The target is a chalcone isomerase domain-containing protein from Aeromonas.

Target sequence: MKPLALAITAATMALASTASAAPASGFTTLSWGDSPKRVAALNTGYKMQYKFSDNLTYQGSPKSDLFMKLRTAAPYRYVFFKNGLYSVHMDLALFDSRQAHSQLNALLKYNTLKDEMVKQFGKPTSVVEHYTEGKPFFACIYDENCGMMGSSFTTATSNVTLFIAGSENGAEGALSVHVEELRDQ

Starting minibinder sequence: MKKRDPFFFFSYFGEDELVEQDDEELYRKLKKELGLDEDDEFTDDFKKALRDAKRMARKLRKFRR

Structure prediction before any mutation:
Amino acid sequence: MKPLALAITAATMALASTASAAPASGFTTLSWGDSPKRVAALNTGYKMQYKFSDNLTYQGSPKSDLFMKLRTAAPYRYVFFKNGLYSVHMDLALFDSRQAHSQLNALLKYNTLKDEMVKQFGKPTSVVEHYTEGKPFFACIYDENCGMMGSSFTTATSNVTLFIAGSENGAEGALSVHVEELRDQ
Amino acid sequence: MKKRDPFFFFSYFGEDELVEQDDEELYRKLKKELGLDEDDEFTDDFKKALRDAKRMARKLRKFRR
């Protein structure tokens, strides 16, 4: 965890002042370094999922449309190192391959959100958009050798990755966004 | 959509370790951290969650290139 060790050094220096308010890009009221207690106030059903060494993972359902004013299909996952928030994962829509047009719906929602992210963050720093036609879509994009559908945005404070997630058996998928603190300086 | 959440491994090991270390090294680190014996076995669900986490880490690395 070398990048987290560097973040620990920066957090130590921040003790001499108000917490450095590096906003979590796309969020209205969330900053990197926020405590689990501070994040708890923004959520219902907030509970610890995992605690392991200095890492904590909580899940919670935001009380308001916290990320880009979007509603969510699933609780958000909040990840902390030494009680400082550094990553949030969101499944913003869920797909069932047995539903009619699930592939088209996933691609449509992905492209719609990508366009909104371009308006907010600018051009993606990276785009990987391919899949093998004729194969079950969500199984294909689960396997990065078969397909990947995602766009990455690097902001001043964050890496924001939008992608369609699949599953090994192809039965399920998600439109997912992973936001984490920018550490690559 | 998660029964065993791969985000546990992603947040514990981080992207680089998940992509670069083989499963046996990651299991060894986990056993040491949890105070388990070398002979203790993780469940199949736990092992699947680790494989899913490694796949997610590879995808995130590729998306960010």
């Amino acid at each position: 965890m070398k990048p987290l060790a560097l973040a620990i050094t920066a957090a130590t220096m921040a003790l001499a002042s108000t917490a450095s308010a590096a906003p979590a890009s796309g969020f209205t009221t969330l900053s990197w370094g926020d405590s689990p207690k501070r994040v708890a106030a923004l959520n219902t059903g907030y509970k610890m999922q995992y605690k392991f060494s200095d890492n904590l993972t909580y899940q919670g359902s935001p009380k308001s449309d916290l990320f880009m004013k979007l509603r969510t299909a699933a609780p958000y996952r909040y990840v902390f190192f030494k009680n400082g928030l550094y990553s949030v994962h969101m499944d913003l829509a869920l797909f069932d391959s047995r539903q009619a047009h699930s592939q088209l719906n996933a691609l449509l929602k992905y492209n719609t959100l990508k366009d909104e992210m371009v308006k907010q963050f600018g051009k993606p720093t990276s785009v990987v958009e391919h899949y093998t036609e004729g194969k079950p879509f969500f199984a294909c994009i689960y396997d990065e050798n078969c397909g990947m559908m995602g766009s990455s945005f690097t902001t001043a404070t964050s890496n924001v990755t939008l992608f369609i997630a699949g599953s090994e058996n192809g039965a399920e998928g998600a439109l997912s966004v992973h936001v984490e603190e920018l550490r690559d300086q | 959509m998660k029964k065993r959440d791969p985000f546990f491994f992603f947040s514990y090991f981080g992207e680089d370790e998940l992509v670069e270390q083989d499963d046996e090294e990651l299991y060894r680190k986990l056993k040491k951290e949890l105070g388990l014996d070398e002979d203790d076995e993780f469940t199949d669900d736990f092992k699947k969650a680790l494989r899913d986490a490694k796949r997610m880490a590879r995808k995130l690395r590729k998306f960010r290139r």

All structures and binding effects here come from computation rather than measurement.

## Variant 1

In the starting binder, F7 rests against target R77 and H89, S11 hydrogen-bonds to target T57, and R64 touches target N159 and forms a salt bridge with E180. What verdict would you give F7L, S11G and R64A?

Result: Unfavourable; predicted binding goes down. No reliable pose emerges. Losing two polar contacts may matter, and glycine can loosen a helix. The starting design remains the parent sequence, the one carried forward.

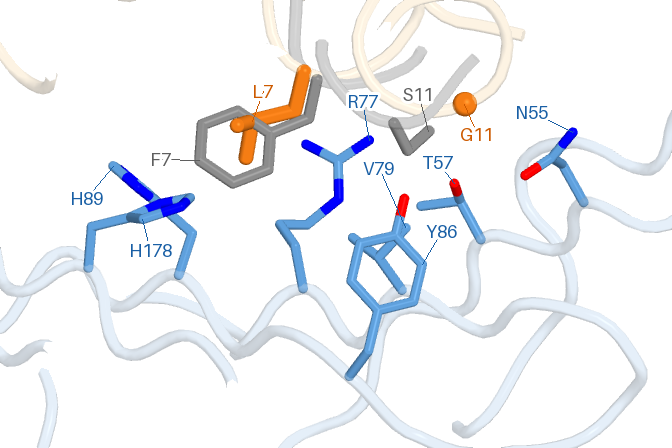
F7L and S11G near target T57, R77 and H89, with old side chains gray, new ones orange and target residues blue. Each close-up shows one of several predicted models, with close polar atoms joined by dashes; only those that persist from model to model count as bonds in the text.

## Variant 2

Binder K59 lies against target Y142 and E144 and hydrogen-bonds to the I141 and Y142 backbone. F7 touches target R77 and H89, while T43 has no steady partner. Any binding penalty from F7D, T43S and K59I?

Result: None; the prediction is a large bonus, and all three are kept. The pose shifts, with D7 forming a salt bridge to target R77 and I59 meeting target F163. Binder R51 also pairs with target E168. Better matching of charge and hydrophobic surface probably helps, though the credit cannot be divided.

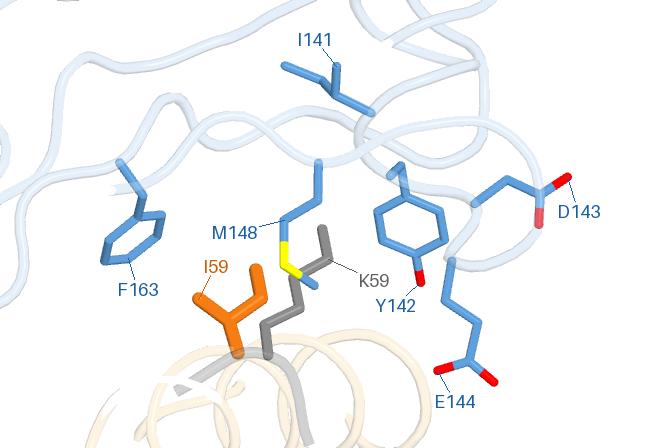
K59I near target Y142, E144 and F163.

## Variant 3

On the binder's fourth helix, L60 contacts target T161 and H178. F63 covers a broad target patch including V128, M148, G150 and T161. Would you keep the L60H, F63S variant or drop it?

Result: Drop it; predicted binding suffers badly. The model cannot place the binder with confidence. Both replacements are polar and serine is small, so the patch probably loses its hydrophobic cover.

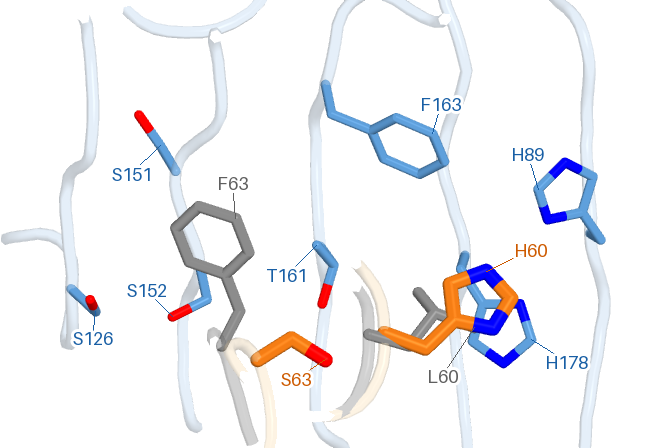
L60H and F63S, laid onto the parent's pose, near target T161, F163 and H178.

## Variant 4

In the binder's first helix, S11 touches target Y50 and F52 and hydrogen-bonds to T57, while Y12 touches F52. Binder K62 meets target M148, and K3 makes no lasting contact. Is K3M, S11L, Y12V and K62F an upgrade?

Result: Yes, a predicted upgrade, and the new parent sequence. L11 sits against target Y50 and N55, V12 retains F52, and F62 reaches both V128 and M148. Extra nonpolar packing plausibly outweighs the lost hydrogen bond.

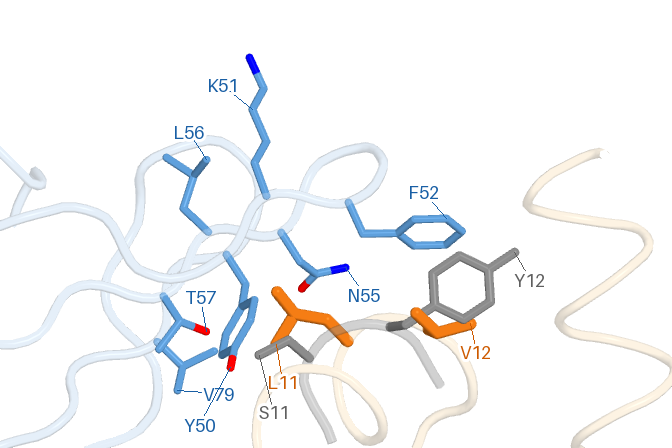
S11L and Y12V near target Y50, F52, N55 and T57.

## Variant 5

Binder R58 forms a salt bridge with target E144, E33 grazes target F52, and R65 has no steady partner. Gain, loss or no change from E33K, R58E and R65Q?

Result: A predicted gain, so all three carry forward. Yet E58 now puts negative charge beside target E144, and neither K33 nor Q65 holds a contact. The contacts do not explain this gain.

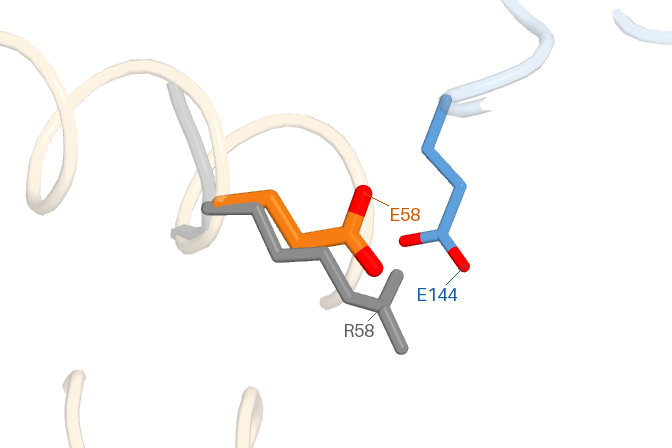
R58E beside target E144.

## Variant 6

Binder R51 and R64 form salt bridges with target E168 and E180 respectively, and P6 brushes target R77. Is binding gained or reduced with P6K, R51S and R64F?

Result: Sharply reduced in the prediction, so the parent stays. S51 hydrogen-bonds to target Y142, and F64 settles against target S152, F153, N159 and V160. However, both bridges vanish and K6 approaches the positive R77, which together may outweigh the new contacts.

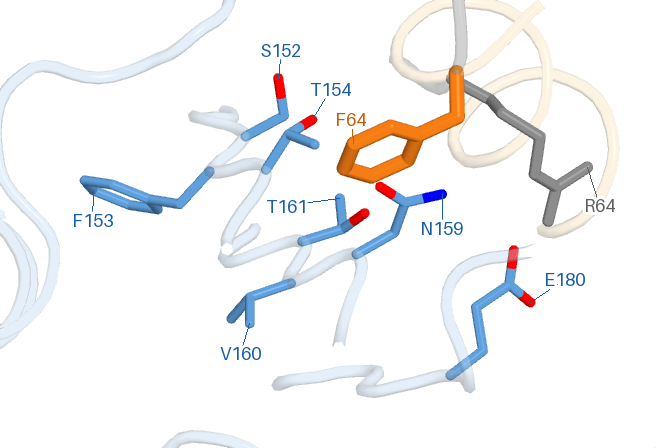
R64F near target S152, F153, N159, V160 and E180.

## Variant 7

Binder F8 and L11 both lean on target Y50. Binder R55 lies along target Y142 and E144, hydrogen-bonding to the backbone of I141, Y142 and G147. What is your verdict on F8A, L11E and R55E?

Result: Very unfavourable; predicted binding falls steeply, with no dependable pose, and the variant is dropped. Glutamate cannot replace arginine's hydrogen-bond donors and may be repelled by this acidic target loop. Lost packing around Y50 could also contribute.

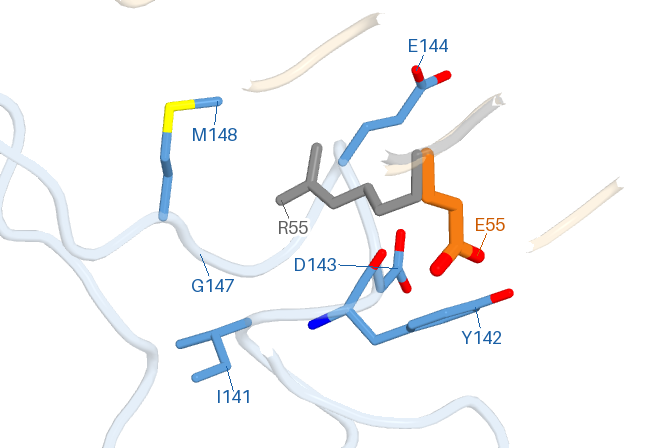
R55E, laid onto the parent's pose, near target I141, Y142, E144 and G147.

## Variant 8

Binder L11 contacts target Y50 and N55, I59 contacts target F163, and R64 pairs with target E180. Any penalty from L11I, I59P and R64S?

Result: Yes, a heavy predicted penalty; the parent stands. No convincing complex forms. Proline is the likeliest suspect because it breaks backbone hydrogen bonding in a helix that carries much of the interface, but it is not tested alone.

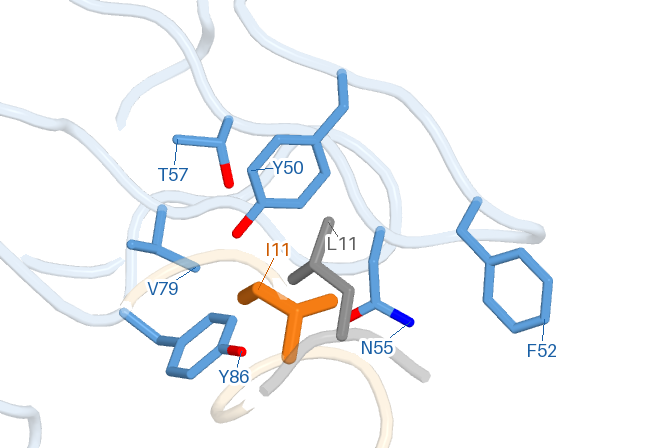
L11I near target Y50, F52 and N55.

## Variant 9

Binder R51 bridges to target E168, and F63 fills the patch around target G150. Would you keep R51Y with F63A?

Result: Drop it; computed binding suffers greatly, and the pose becomes uncertain. As in variant 3, a small residue at 63 probably leaves the patch uncovered, though the loss of R51's charge may matter too.

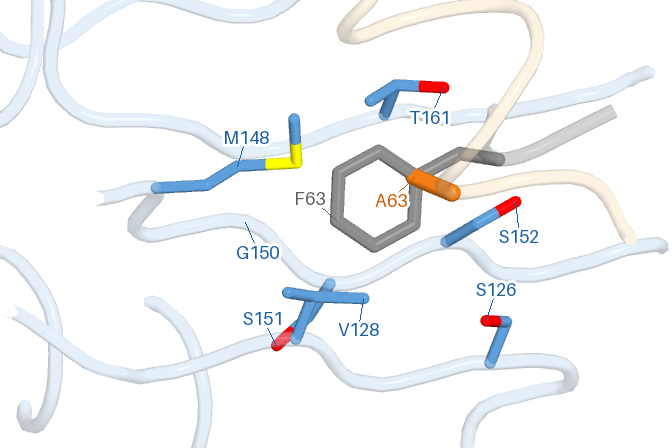
F63A near target V128, M148, G150 and T161.

## Variant 10

Binder D5 forms a salt bridge with target R77, I59 touches target F163, and F63 occupies its broad patch. Is D5Q, I59V and F63L an upgrade?

Result: No, more of a predicted sidegrade, so the parent is retained. Q5 hydrogen-bonds to target R77, V59 touches target M148 and F163, and L63 still covers V128, M148, G150 and T161. Position 63 apparently needs hydrophobic bulk more than an aromatic ring.

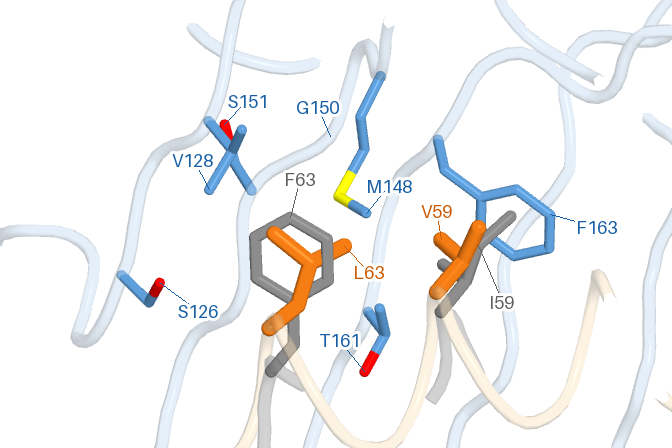
I59V and F63L near target V128, M148, T161 and F163.

## Variant 11

Binder D5 and R64 pair with target R77 and E180, while V12 touches target F52. Gain, loss or no change from D5Y, V12I and R64N?

Result: A predicted loss, and the variant is set aside. I12 keeps F52, but Y5 only skims target Y50, and N64 makes faint contacts. Giving up two salt bridges with little in return may be the cost.

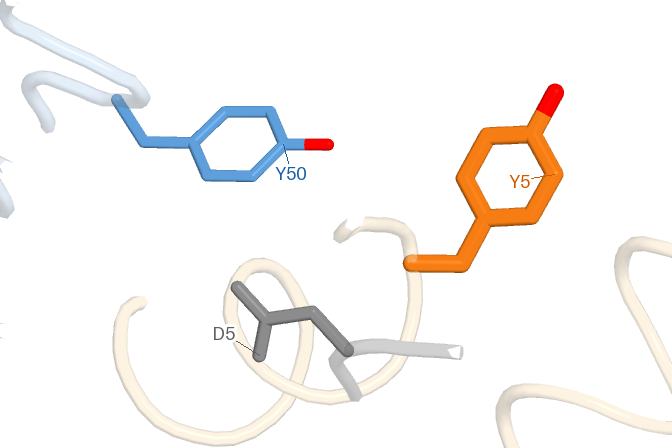
D5Y near target Y50, with the old binder laid onto the new pose.

## Variant 12

Binder K2 and M3 have no steady partners, whereas R64 bridges to target E180. Is binding gained or reduced with K2R, M3E and R64H?

Result: Neither; predicted binding is about unchanged, and the parent stays. R2 and E3 remain free, while H64 touches target N159. The E180 bridge thus seems dispensable, so its loss alone is unlikely to explain the earlier setbacks.

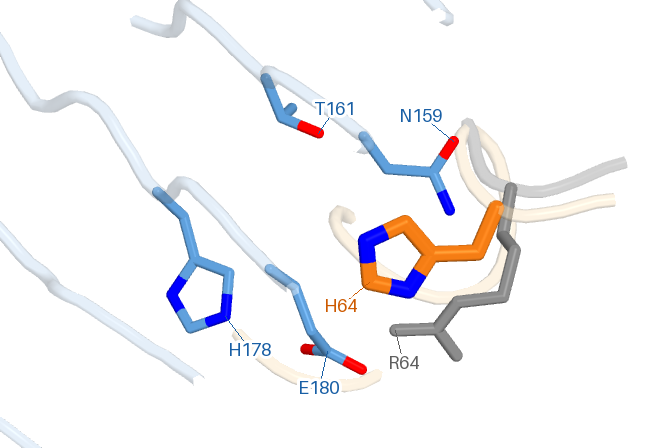
R64H near target N159 and E180.

## Variant 13

Binder D5 pairs with target R77, L11 meets target Y50 and N55, and L60 meets target T161 and H178. What verdict would you give D5E, L11H and L60Q?

Result: Strongly unfavourable; computed binding goes down, and nothing is kept. E5 leaves R77 for a backbone hydrogen bond with target Y50. H11 and Q60 hydrogen-bond to target T57 and H178. These bonds probably fail to repay the loss of two leucines' packing.

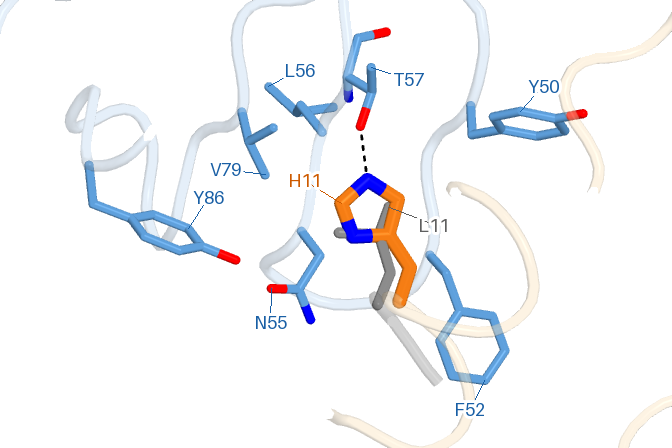
L11H near target Y50, F52, N55 and T57.

## Variant 14

Binder F62 lies on target V128 and M148, beside F63 in its patch. Any binding penalty from F62Y and F63Q?

Result: Yes, a predicted penalty, leaving the parent in place. Y62 keeps both contacts, and Q63 occupies much of the patch, hydrogen-bonding to target S126 and the G150 backbone. Burying a polar amide there probably costs more than those bonds return.

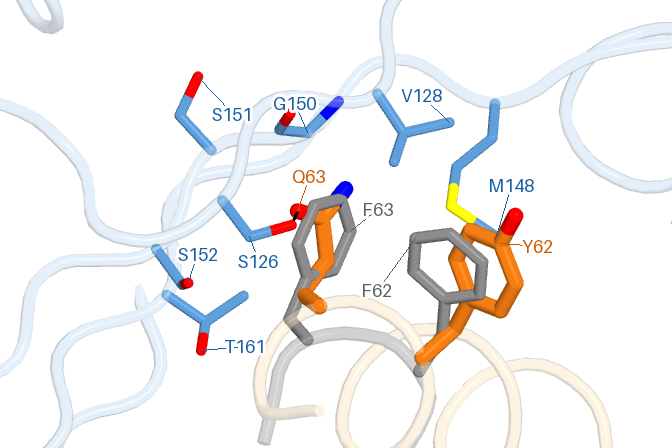
F62Y and F63Q near target S126, V128, M148 and G150.

## Variant 15

Neither binder Q21, in a loop, nor F46, in the fourth helix, steadily touches the target. Would you keep Q21N with F46E or drop it?

Result: Keep it; predicted binding improves. Neither new residue contacts the target, although binder K2 now reaches target Y50. Any benefit is presumably indirect, and the contacts offer no clear reason.

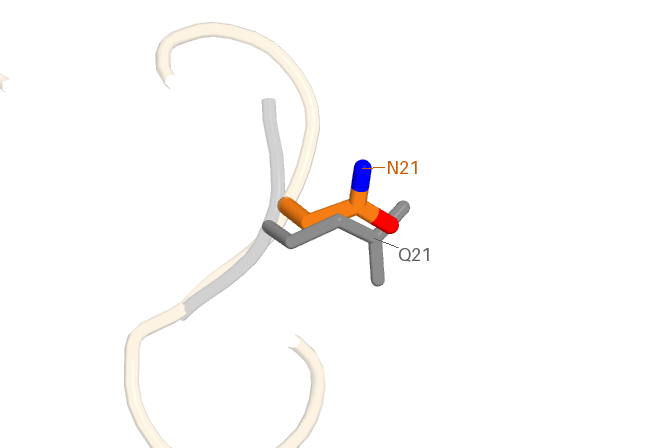
Q21N, with no target residue close enough to draw.

## What the target wants

The best design combines the mutations of variants 2, 4, 5 and 15, and is predicted to bind far better than the start.

Final sequence: MKMRDPDFFFLVFGEDELVENDDEELYRKLKKKLGLDEDDEFSDDEKKALRDAKRMAEILRFFRQ

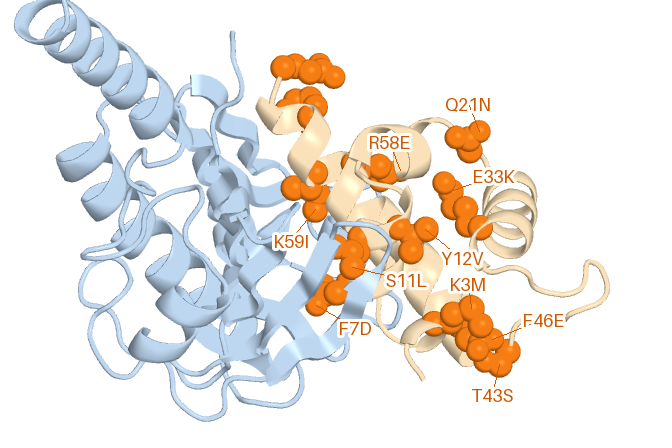
The final complex, with the target pale blue, the binder pale orange and side chains that differ from the start as orange spheres.

The predictions favor hydrophobic side chains on the binder's fourth helix: phenylalanine or leucine at 63 over the target's G150 patch, isoleucine or valine at 59 against F163, leucine at 60 against T161 and H178, and phenylalanine at 62 against V128 and M148. On the first helix, they favor nonpolar residues at 8, 11 and 12 against target Y50 and F52.

Around this packing, the favored designs place binder D7 by target R77, R51 by E168, and R55 by the backbone around Y142. The bridges from binder positions 58 and 64 look optional. Because mutations come in groups, these preferences are inferences. They argue against small or polar residues at 63, trading the leucines at 11 and 60 for hydrogen bonds, an acid at 55, and proline within the fourth helix.